User: The target is Mobilization protein, from the Terrabacteria group.

Target sequence: MDQGRSQDNKGLENERRINHLVNLVERSTRTERHLEEHSDISSSENIEHAKQVQRERKDQIENLKNIIAYGDNNSKEKHMKNTEKRFLYAEGYLNNNAHRMDNETFKNAKEKQEHRKEQLDSYR

Starting antibody Fv, with heavy (HC) and light (LC) chains each numbered sequentially: VH: QVQLVQSGAEVKKPGASVKVSCKASGYTYTVNAIHWVRQAPGQGLEWVGWILPNVELIVYAQKFRGRVTMTRDTSISTAYMELSRLRSDDTAVYYCARMLLIDGRLAYALDPWGRGTLVTVSS VL: QAVLTQPPSVSGAPGQRVTISCTGSSSNIGGGHAVHWYQQLPGTAPKLLIYENNKRPSGVPDRFSGSKSGTSASLAITGLQAEDEADYYCQSTGSGGTHTVFGGGTQLTVL

In silico complex, binder last:
Amino acid sequence: MDQGRSQDNKGLENERRINHLVNLVERSTRTERHLEEHSDISSSENIEHAKQVQRERKDQIENLKNIIAYGDNNSKEKHMKNTEKRFLYAEGYLNNNAHRMDNETFKNAKEKQEHRKEQLDSYR
Amino acid sequence: QVQLVQSGAEVKKPGASVKVSCKASGYTYTVNAIHWVRQAPGQGLEWVGWILPNVELIVYAQKFRGRVTMTRDTSISTAYMELSRLRSDDTAVYYCARMLLIDGRLAYALDPWGRGTLVTVSS
Amino acid sequence: QAVLTQPPSVSGAPGQRVTISCTGSSSNIGGGHAVHWYQQLPGTAPKLLIYENNKRPSGVPDRFSGSKSGTSASLAITGLQAEDEADYYCQSTGSGGTHTVFGGGTQLTVL
């Protein structure tokens, strides 16, 4: 059937994922050190933004670990688990930051949360 | 100077376990994967697995799944490999080796290697 | 059984050129994965000789070279010297991109 040479696309993608993972961990460590060194002089808004970015990086790190270790996470159970993590994380963010969001951004975020909720309900 | 310093030789009986350590110095331990590779007397290199210490991402060779456990202690820059239910054909030198970092990218090449830990399994 | 196939031994006289082959499959070398080479002197740990098919680490003389084509790779040693007598291993990544595979090793004898 396939007479030509073909690349191991999934294997090469995992090599790239491992490198992406190393980069994310390095950035996360650098940001953590920066927060520790500058927390007494930074605004609380800047600190909370940096913490939110760190939470998102940690979620990306865990997702990449699962894909690398167990293969592509297309299973219903893993997709449901990832969606639930994002739902809870974003719900907390909205509860703490809604007063700082313009109306369109807030509406879009609430719609995204409604879709995640619907998706989670479909897995039950 | 980048170094991997391994624990000393061990003699074990069949059925026991062994835990070999690999202490890293001279580089940032938490960003590089540590591989474990063994070599039985007069034989070739056999890959056991690797660990990326700062996130505890672990990949085991299929042959060793269920008998090997890789762990780490990042506070002392040390990786560990534990092999259980030892048999005489587990007699080998066990090497740790670092996955090479080139311009911020991991390459699957291994450099440096530890000097090896001889594990002898005999009754 | 090694996943990558190497000749068990090769030999050459001082000053000559020898090559060591490393043959894999579409799941490793033929899948686009890089090949790395190690020299192991008797009683010592392996030492990285060639990485990413054809690159030399600092301190490795240019008489060592590597190449890759299709499902195979080759290590060439020119100007053979007595201290080159060692075992040589190739390495690549297995299917799925997370596993390391080695060749069975080649014992080089300098005549």
């Amino acid at each position: 059937m396939d007479q030509g040479r073909s690349q191991d696309n999934k294997g090469l993608e995992n090599e790239r994922r491992i490198n992406h993972l190393v980069n994310l961990v390095e950035r996360s460590t650098r940001t953590e050190r920066h927060l520790e060194e500058h927390s007494d002089i930074s605004s609380s808004e800047n600190i909370e933004h940096a913490k939110q970015v760190q939470r998102e990086r940690k979620d990306q790190i865990e997702n990449l670990k699962n894909i690398i270790a167990y293969g592509d996470n297309n299973s219903k159970e893993k997709h449901m688990k990832n969606t639930e993590k994002r739902f809870l994380y974003a719900e907390g963010y909205l509860n703490n930051n809604a007063h700082r969001m313009d109306n369109e951004t807030f509406k879009n975020a609430k719609e995204k949360q409604e879709h995640r909720k619907e998706q989670l309900d479909s897995y039950r | 100077q980048v170094q991997l310093v391994q624990s000393g030789a061990e003699v074990k009986k069949p059925g026991a376990s062994v835990k070999v350590s690999c202490k890293a110095s001279g580089y940032t331990y938490t960003v590089n994967a540590i591989h474990w590779v063994r070599q039985a007397p007069g034989q070739g290199l056999e890959w056991v697995g690797w660990i990326l210490p700062n996130v505890e991402l672990i990949v085991y060779a299929q042959k060793f799944r269920g008998r090997v456990t890789m762990t780490r202690d990042t506070s002392i820059s040390t990786a560990y490999m534990e092999l259980s239910r030892l048999r005489s054909d587990d007699t080998a030198v066990y090497y740790c080796a670092r996955m090479l970092l080139i311009d911020g990218r991991l390459a699957y090449a291994l450099d440096p290697w530890g000097r090896g830990t001889l594990v002898t399994v005999s009754s | 059984q090694a996943v990558l196939t190497q000749p068990p031994s090769v030999s050459g006289a001082p000053g000559q050129r020898v090559t060591i082959s490393c043959t894999g499959s579409s799941s490793n070398i033929g899948g686009g994965h890089a090949v790395h080479w190690y020299q192991q002197l008797p009683g010592t740990a392996p030492k990285l000789l060639i990485y990413e098919n054809n690159k030399r680490p600092s301190g490795v003389p240019d008489r060592f070279s590597g190449s890759k084509s299709g499902t195979s790779a080759s290590l060439a040693i020119t100007g053979l010297q007595a201290e080159d007598e060692a075992d040589y291993y190739c390495q690549s990544t297995g299917s799925g991109g997370t596993h390391t595979v080695f060749g069975g090793g080649t014992q080089l004898t300098v005549l």

Model: All structures and binding effects described here are computed predictions, not laboratory measurements.

User: Is the HC V55Y mutant predicted to bind better than the start, our initial reference?

Model: No, it is predicted to be comparable, so valine stays. In CDR-H2, Val55 rests against target Val25 and Lys65, with a backbone hydrogen bond to the latter. Tyrosine only grazes Lys65, but HC Glu56 picks up Val25, which may compensate.

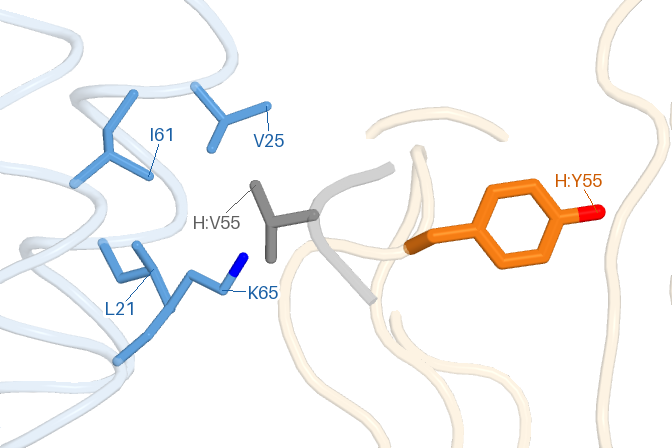
HC V55Y, with the old side chain gray, the new one orange, and target Leu21, Val25, Ile61 and Lys65 blue. Dashes in these pictures mark polar contacts in a single prediction; the text follows the consensus of the predictions, so the two can differ.

User: Does HC V55D give the target a stronger partner?

Model: No, an equivalent one in the model. Aspartate makes no lasting contact, and the binder shifts. HC Val31 now meets target Glu26 and HC Glu56 meets target Lys65, perhaps offsetting the loss.

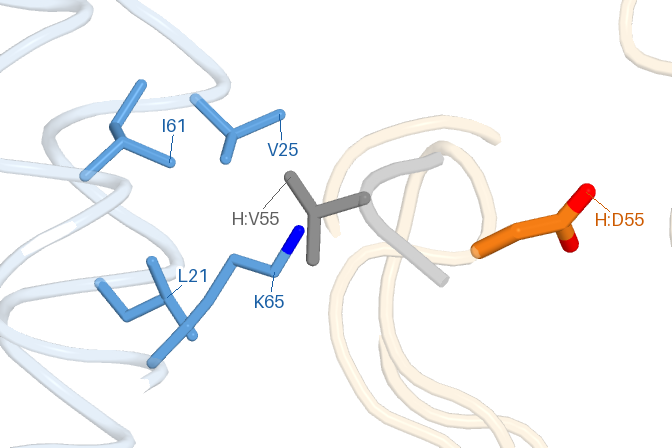
HC V55D with target Leu21, Val25, Ile61 and Lys65.

User: Is HC Y108F an upgrade for binding?

Model: Yes, a predicted upgrade, and it becomes the reference. Tyr108 in CDR-H3 lies against target Glu15, while phenylalanine touches both Glu15 and Ile18. Removing the hydroxyl probably suits the ring to that nonpolar isoleucine. The gain comes despite HC Val55 losing touch with target Val25.

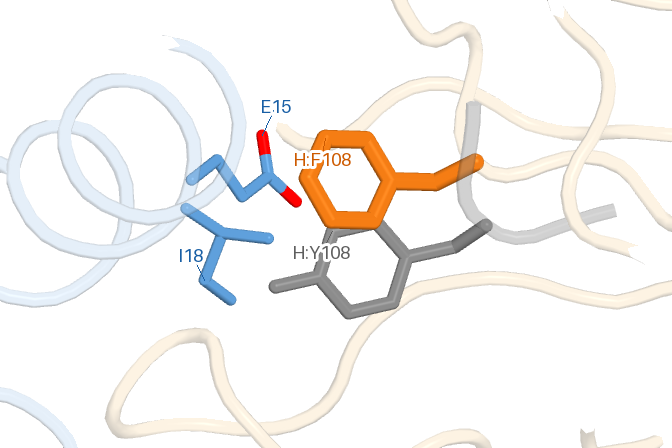
HC Y108F with target Glu15 and Ile18.

User: Does LC H33N make the binder stickier?

Model: No, it is predicted to be less sticky. His33 in CDR-L1 contacts target Gly11, Leu12 and Glu15 and hydrogen-bonds to that glutamate. Asparagine merely brushes Gly11, the binder moves, and LC Thr93 also loses Glu15. New HC contacts form, but the smaller amide seems unable to replace the ring's combination of packing and hydrogen bonding.

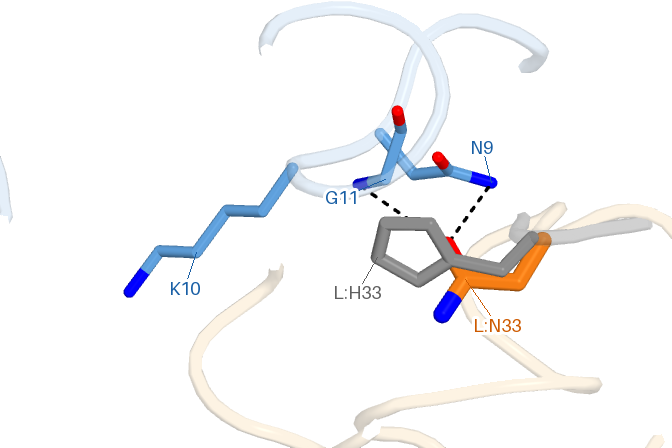
LC H33N, with the old binder overlaid on the new pose, near target Asn9, Lys10 and Gly11.

User: How does HC Y29R change binding?

Model: It boosts predicted binding and joins Y108F in the reference. Tyr29 in CDR-H1 has no stable contact, whereas arginine forms a salt bridge with target Glu26, a plausible benefit of its reach and positive charge. HC Val55 also regains target Val25, and LC Thr98 meets target Ile68.

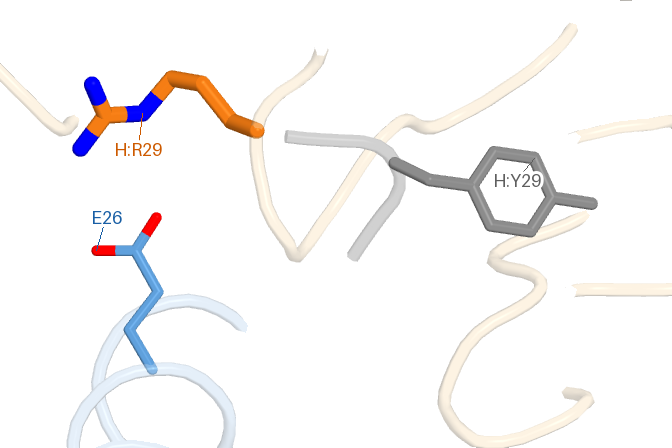
HC Y29R, with the old binder overlaid on the new pose, near target Glu26.

User: Is LC G97Q a gain-of-affinity substitution?

Model: No, predicted affinity falls sharply. Gly97 in CDR-L3 skims target Asp8, Gly11, Asn14, Glu15 and Ile18. Glutamine makes a backbone hydrogen bond to Asn14, but the binder repositions. Despite some new contacts, HC Val31, Leu52 and Val55 lose their packing against target Val25, Leu21 and Lys65, respectively. There may be too little room here for a sizeable side chain.

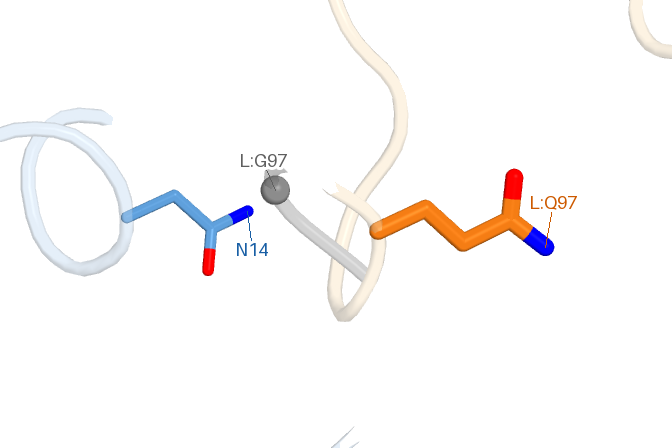
LC G97Q, with the old binder overlaid on the new pose, near target Asn14.

User: Is HC L52P predicted to be the better binder?

Model: No, it is predicted to be far worse. Leu52 in CDR-H2 sits against target Leu21, and proline loses that contact. The pose changes, costing hydrogen bonds from HC Val55 to target Lys65 and from LC His33 to target Asp8. Proline probably both removes useful hydrophobic reach and distorts the loop.

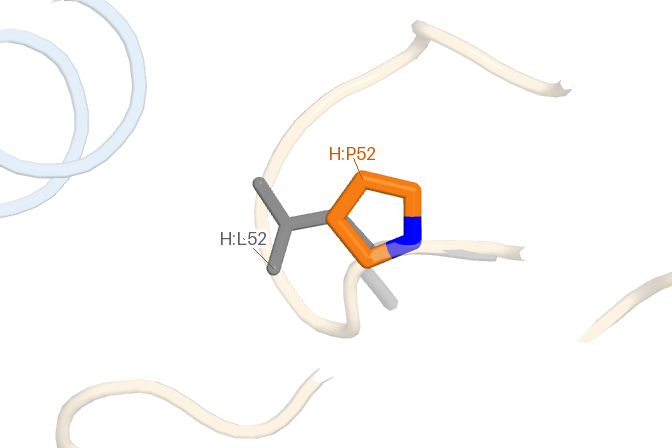
HC L52P, with the old binder overlaid on the new pose and no target residue near enough to draw.

User: Does LC G97F give the target a stronger partner?

Model: No, a much weaker one is predicted. Where glycine lightly touches the target, phenylalanine presses on Glu15 and the binder shifts. LC His33 loses its contact with target Leu12 and its hydrogen bond to Glu15. With polar and aromatic replacements both faring badly, the likely issue is bulk or the loss of glycine's backbone freedom.

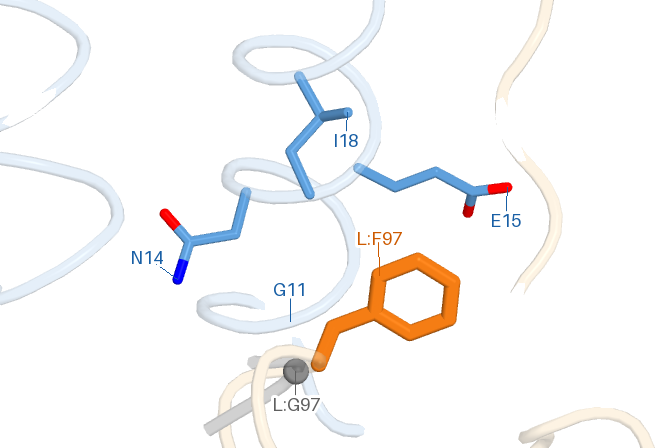
LC G97F, with the old binder overlaid on the new pose, near target Gly11, Asn14, Glu15 and Ile18.

User: Is HC A33I an upgrade over the reference?

Model: Yes, it is a computed upgrade and is carried forward. Ala33 in CDR-H1 makes no consistent contact, but isoleucine reaches target Val22, apparently filling a hydrophobic gap. HC Trp50 also gains target Ile68, and HC Leu106 adds packing against target Ile18 and Asn19.

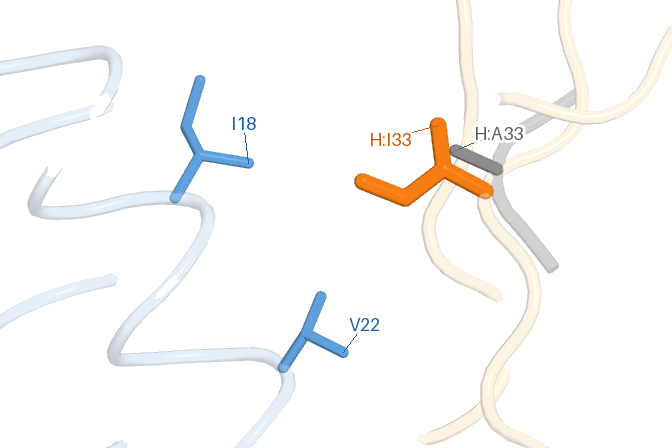
HC A33I with target Ile18 and Val22.

User: Does HC L57V make the binder stickier?

Model: No, it is modelled as about equally sticky, so leucine stays. Leu57 in CDR-H2 touches target Lys65 and Ile68. Valine keeps Lys65 and trades Ile68 for Leu21, while HC Val55 lets go of Lys65. One hydrophobic contact seems to stand in for another.

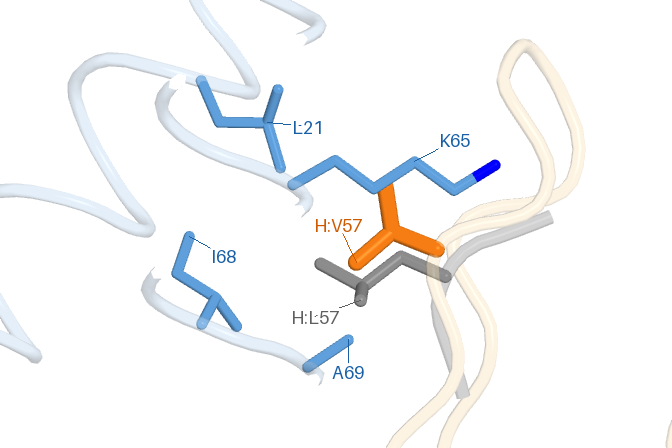
HC L57V with target Leu21, Lys65, Ile68 and Ala69.

User: Briefly, what does HC N54M do to binding?

Model: It leaves predicted binding about as it is. Asn54 in CDR-H2 contacts target Val25, and the longer methionine extends to Thr29 as well. That extra contact brings no clear benefit, and the reference is unchanged.

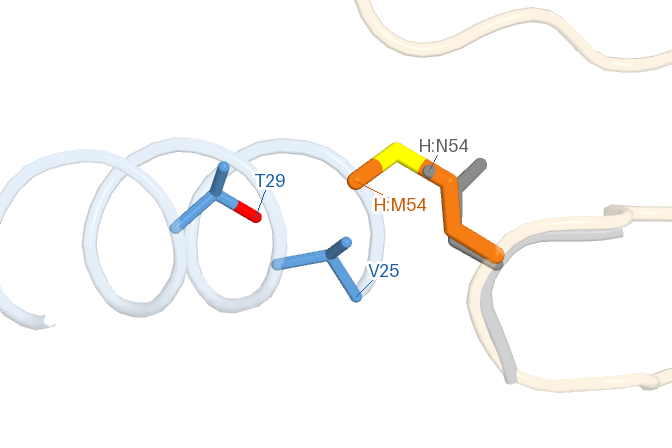
HC N54M, with the old binder overlaid on the new pose, near target Val25 and Thr29.

User: Does the HC G104T mutant gain affinity?

Model: No, expected affinity is essentially unchanged. Gly104 in CDR-H3 grazes target Asn19 and Asn23, and the threonine mutant makes backbone hydrogen bonds to both. Such bonds may do little more than replace bonds to water.

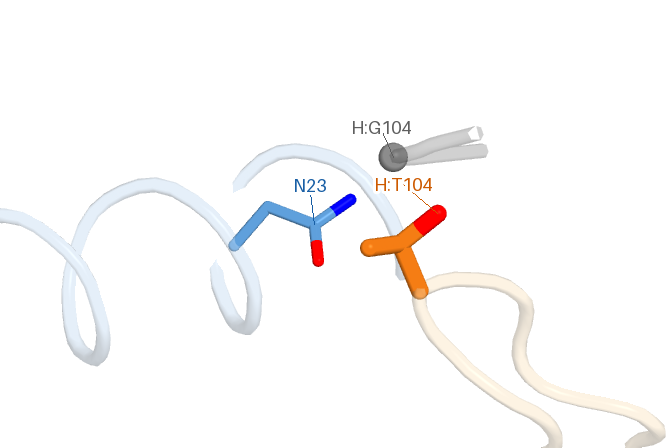
HC G104T with target Asn23.

User: On the current reference, is HC V55Y predicted to bind better?

Model: No, here it is predicted to be worse. Val55 now nestles against target Val25, Ile61 and Lys65, with its backbone bond to Lys65. Tyrosine keeps only a glancing touch on Lys65, and HC Trp50, HC Asn54 and LC Thr98 lose target Ile68, Val25 and Asn14, respectively. The same substitution is neutral in the starting design, so this interface may be less able to rearrange around a bulky ring.

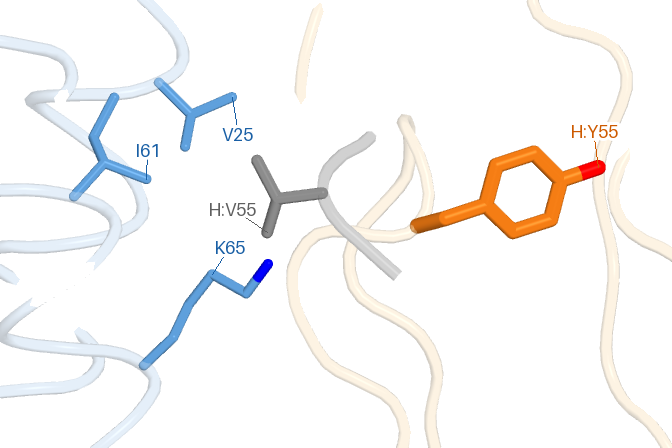
HC V55Y with target Val25, Ile61 and Lys65.

User: Does LC S27T give the target a stronger partner?

Model: No, an equivalent one is predicted. Serine and threonine both scarcely reach target Asp8 from CDR-L1, so the added methyl probably has nothing to engage.

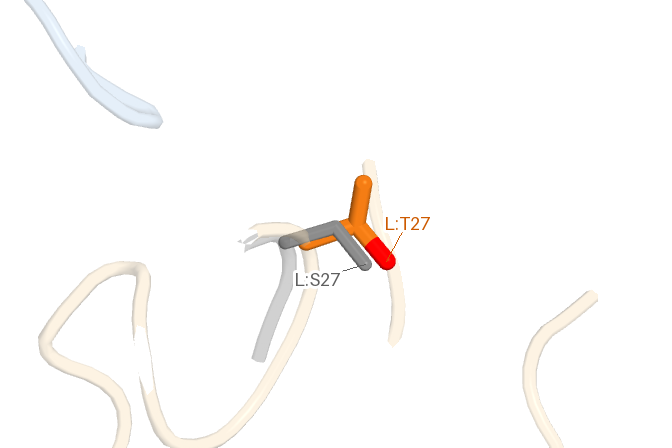
LC S27T, with no target residue near enough to draw.

User: Is HC G104L an upgrade?

Model: No, it is a predicted sideways move. Like glycine, leucine only brushes target Asn19 and Asn23. Together with the threonine mutant, this suggests a position with spare room but little to gain.

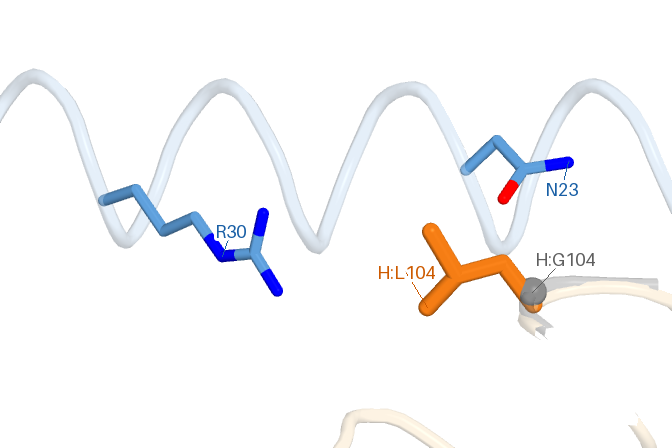
HC G104L with target Asn23 and Arg30.

User: Does LC A34S make the binder stickier?

Model: No, it is computed to be about as sticky. Neither alanine nor serine holds a target contact from this CDR-L1 position, so the hydroxyl appears to add nothing.

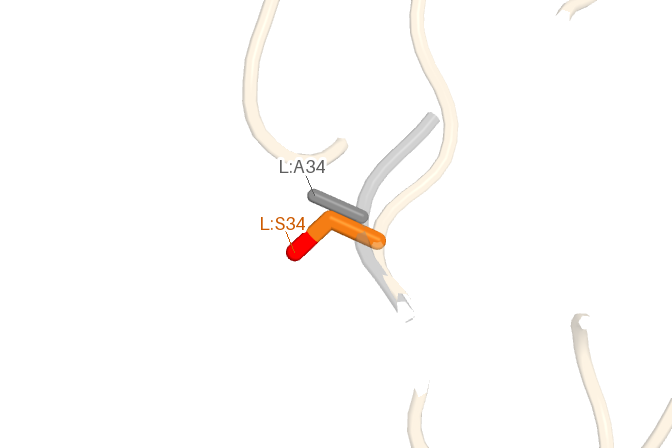
LC A34S, with no target residue near enough to draw.

User: Which design ranks best overall?

Model: The mutant combining HC Y29R, A33I and Y108F. It is predicted to bind far better than the start, with moderate confidence in the modelled interface.

Its sequence: VH: QVQLVQSGAEVKKPGASVKVSCKASGYTRTVNIIHWVRQAPGQGLEWVGWILPNVELIVYAQKFRGRVTMTRDTSISTAYMELSRLRSDDTAVYYCARMLLIDGRLAFALDPWGRGTLVTVSS VL: QAVLTQPPSVSGAPGQRVTISCTGSSSNIGGGHAVHWYQQLPGTAPKLLIYENNKRPSGVPDRFSGSKSGTSASLAITGLQAEDEADYYCQSTGSGGTHTVFGGGTQLTVL

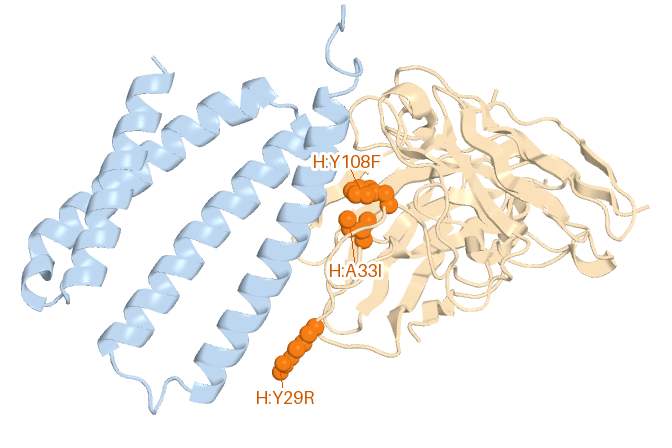
The final complex, with the target pale blue, the binder pale orange, and the HC Y29R, A33I and Y108F side chains as orange spheres.

User: What does this target want from a binder?

Model: The predictions favor nonpolar side chains against the helical target surface formed by Ile18, Leu21, Val22 and Val25. HC Val31, Ile33, Trp50, Leu52, Leu106 and Phe108 cover it, while HC Trp50, Val55 and Leu57 extend the contact to the patch of target Ile61, Lys65 and Ile68.

The polar end favors hydrogen-bonding partners: LC His33 for target Asp8 and Glu15, LC Thr93 for Glu15, and backbone bonds from LC Gly96 to target Asp8 and Asn14. Arginine is favored over tyrosine at HC 29, though the reason is uncertain. Its salt bridge to target Glu26 is not evident in the final model, where it lies near the like-charged target Arg33.

The predictions argue against bulky replacements for LC Gly97, proline at HC 52, asparagine at LC 33 and, once the favored substitutions are present, tyrosine at HC 55. The changes tried at HC 54, 57 and 104 and at LC 27 and 34 make little predicted difference, even where they add contacts.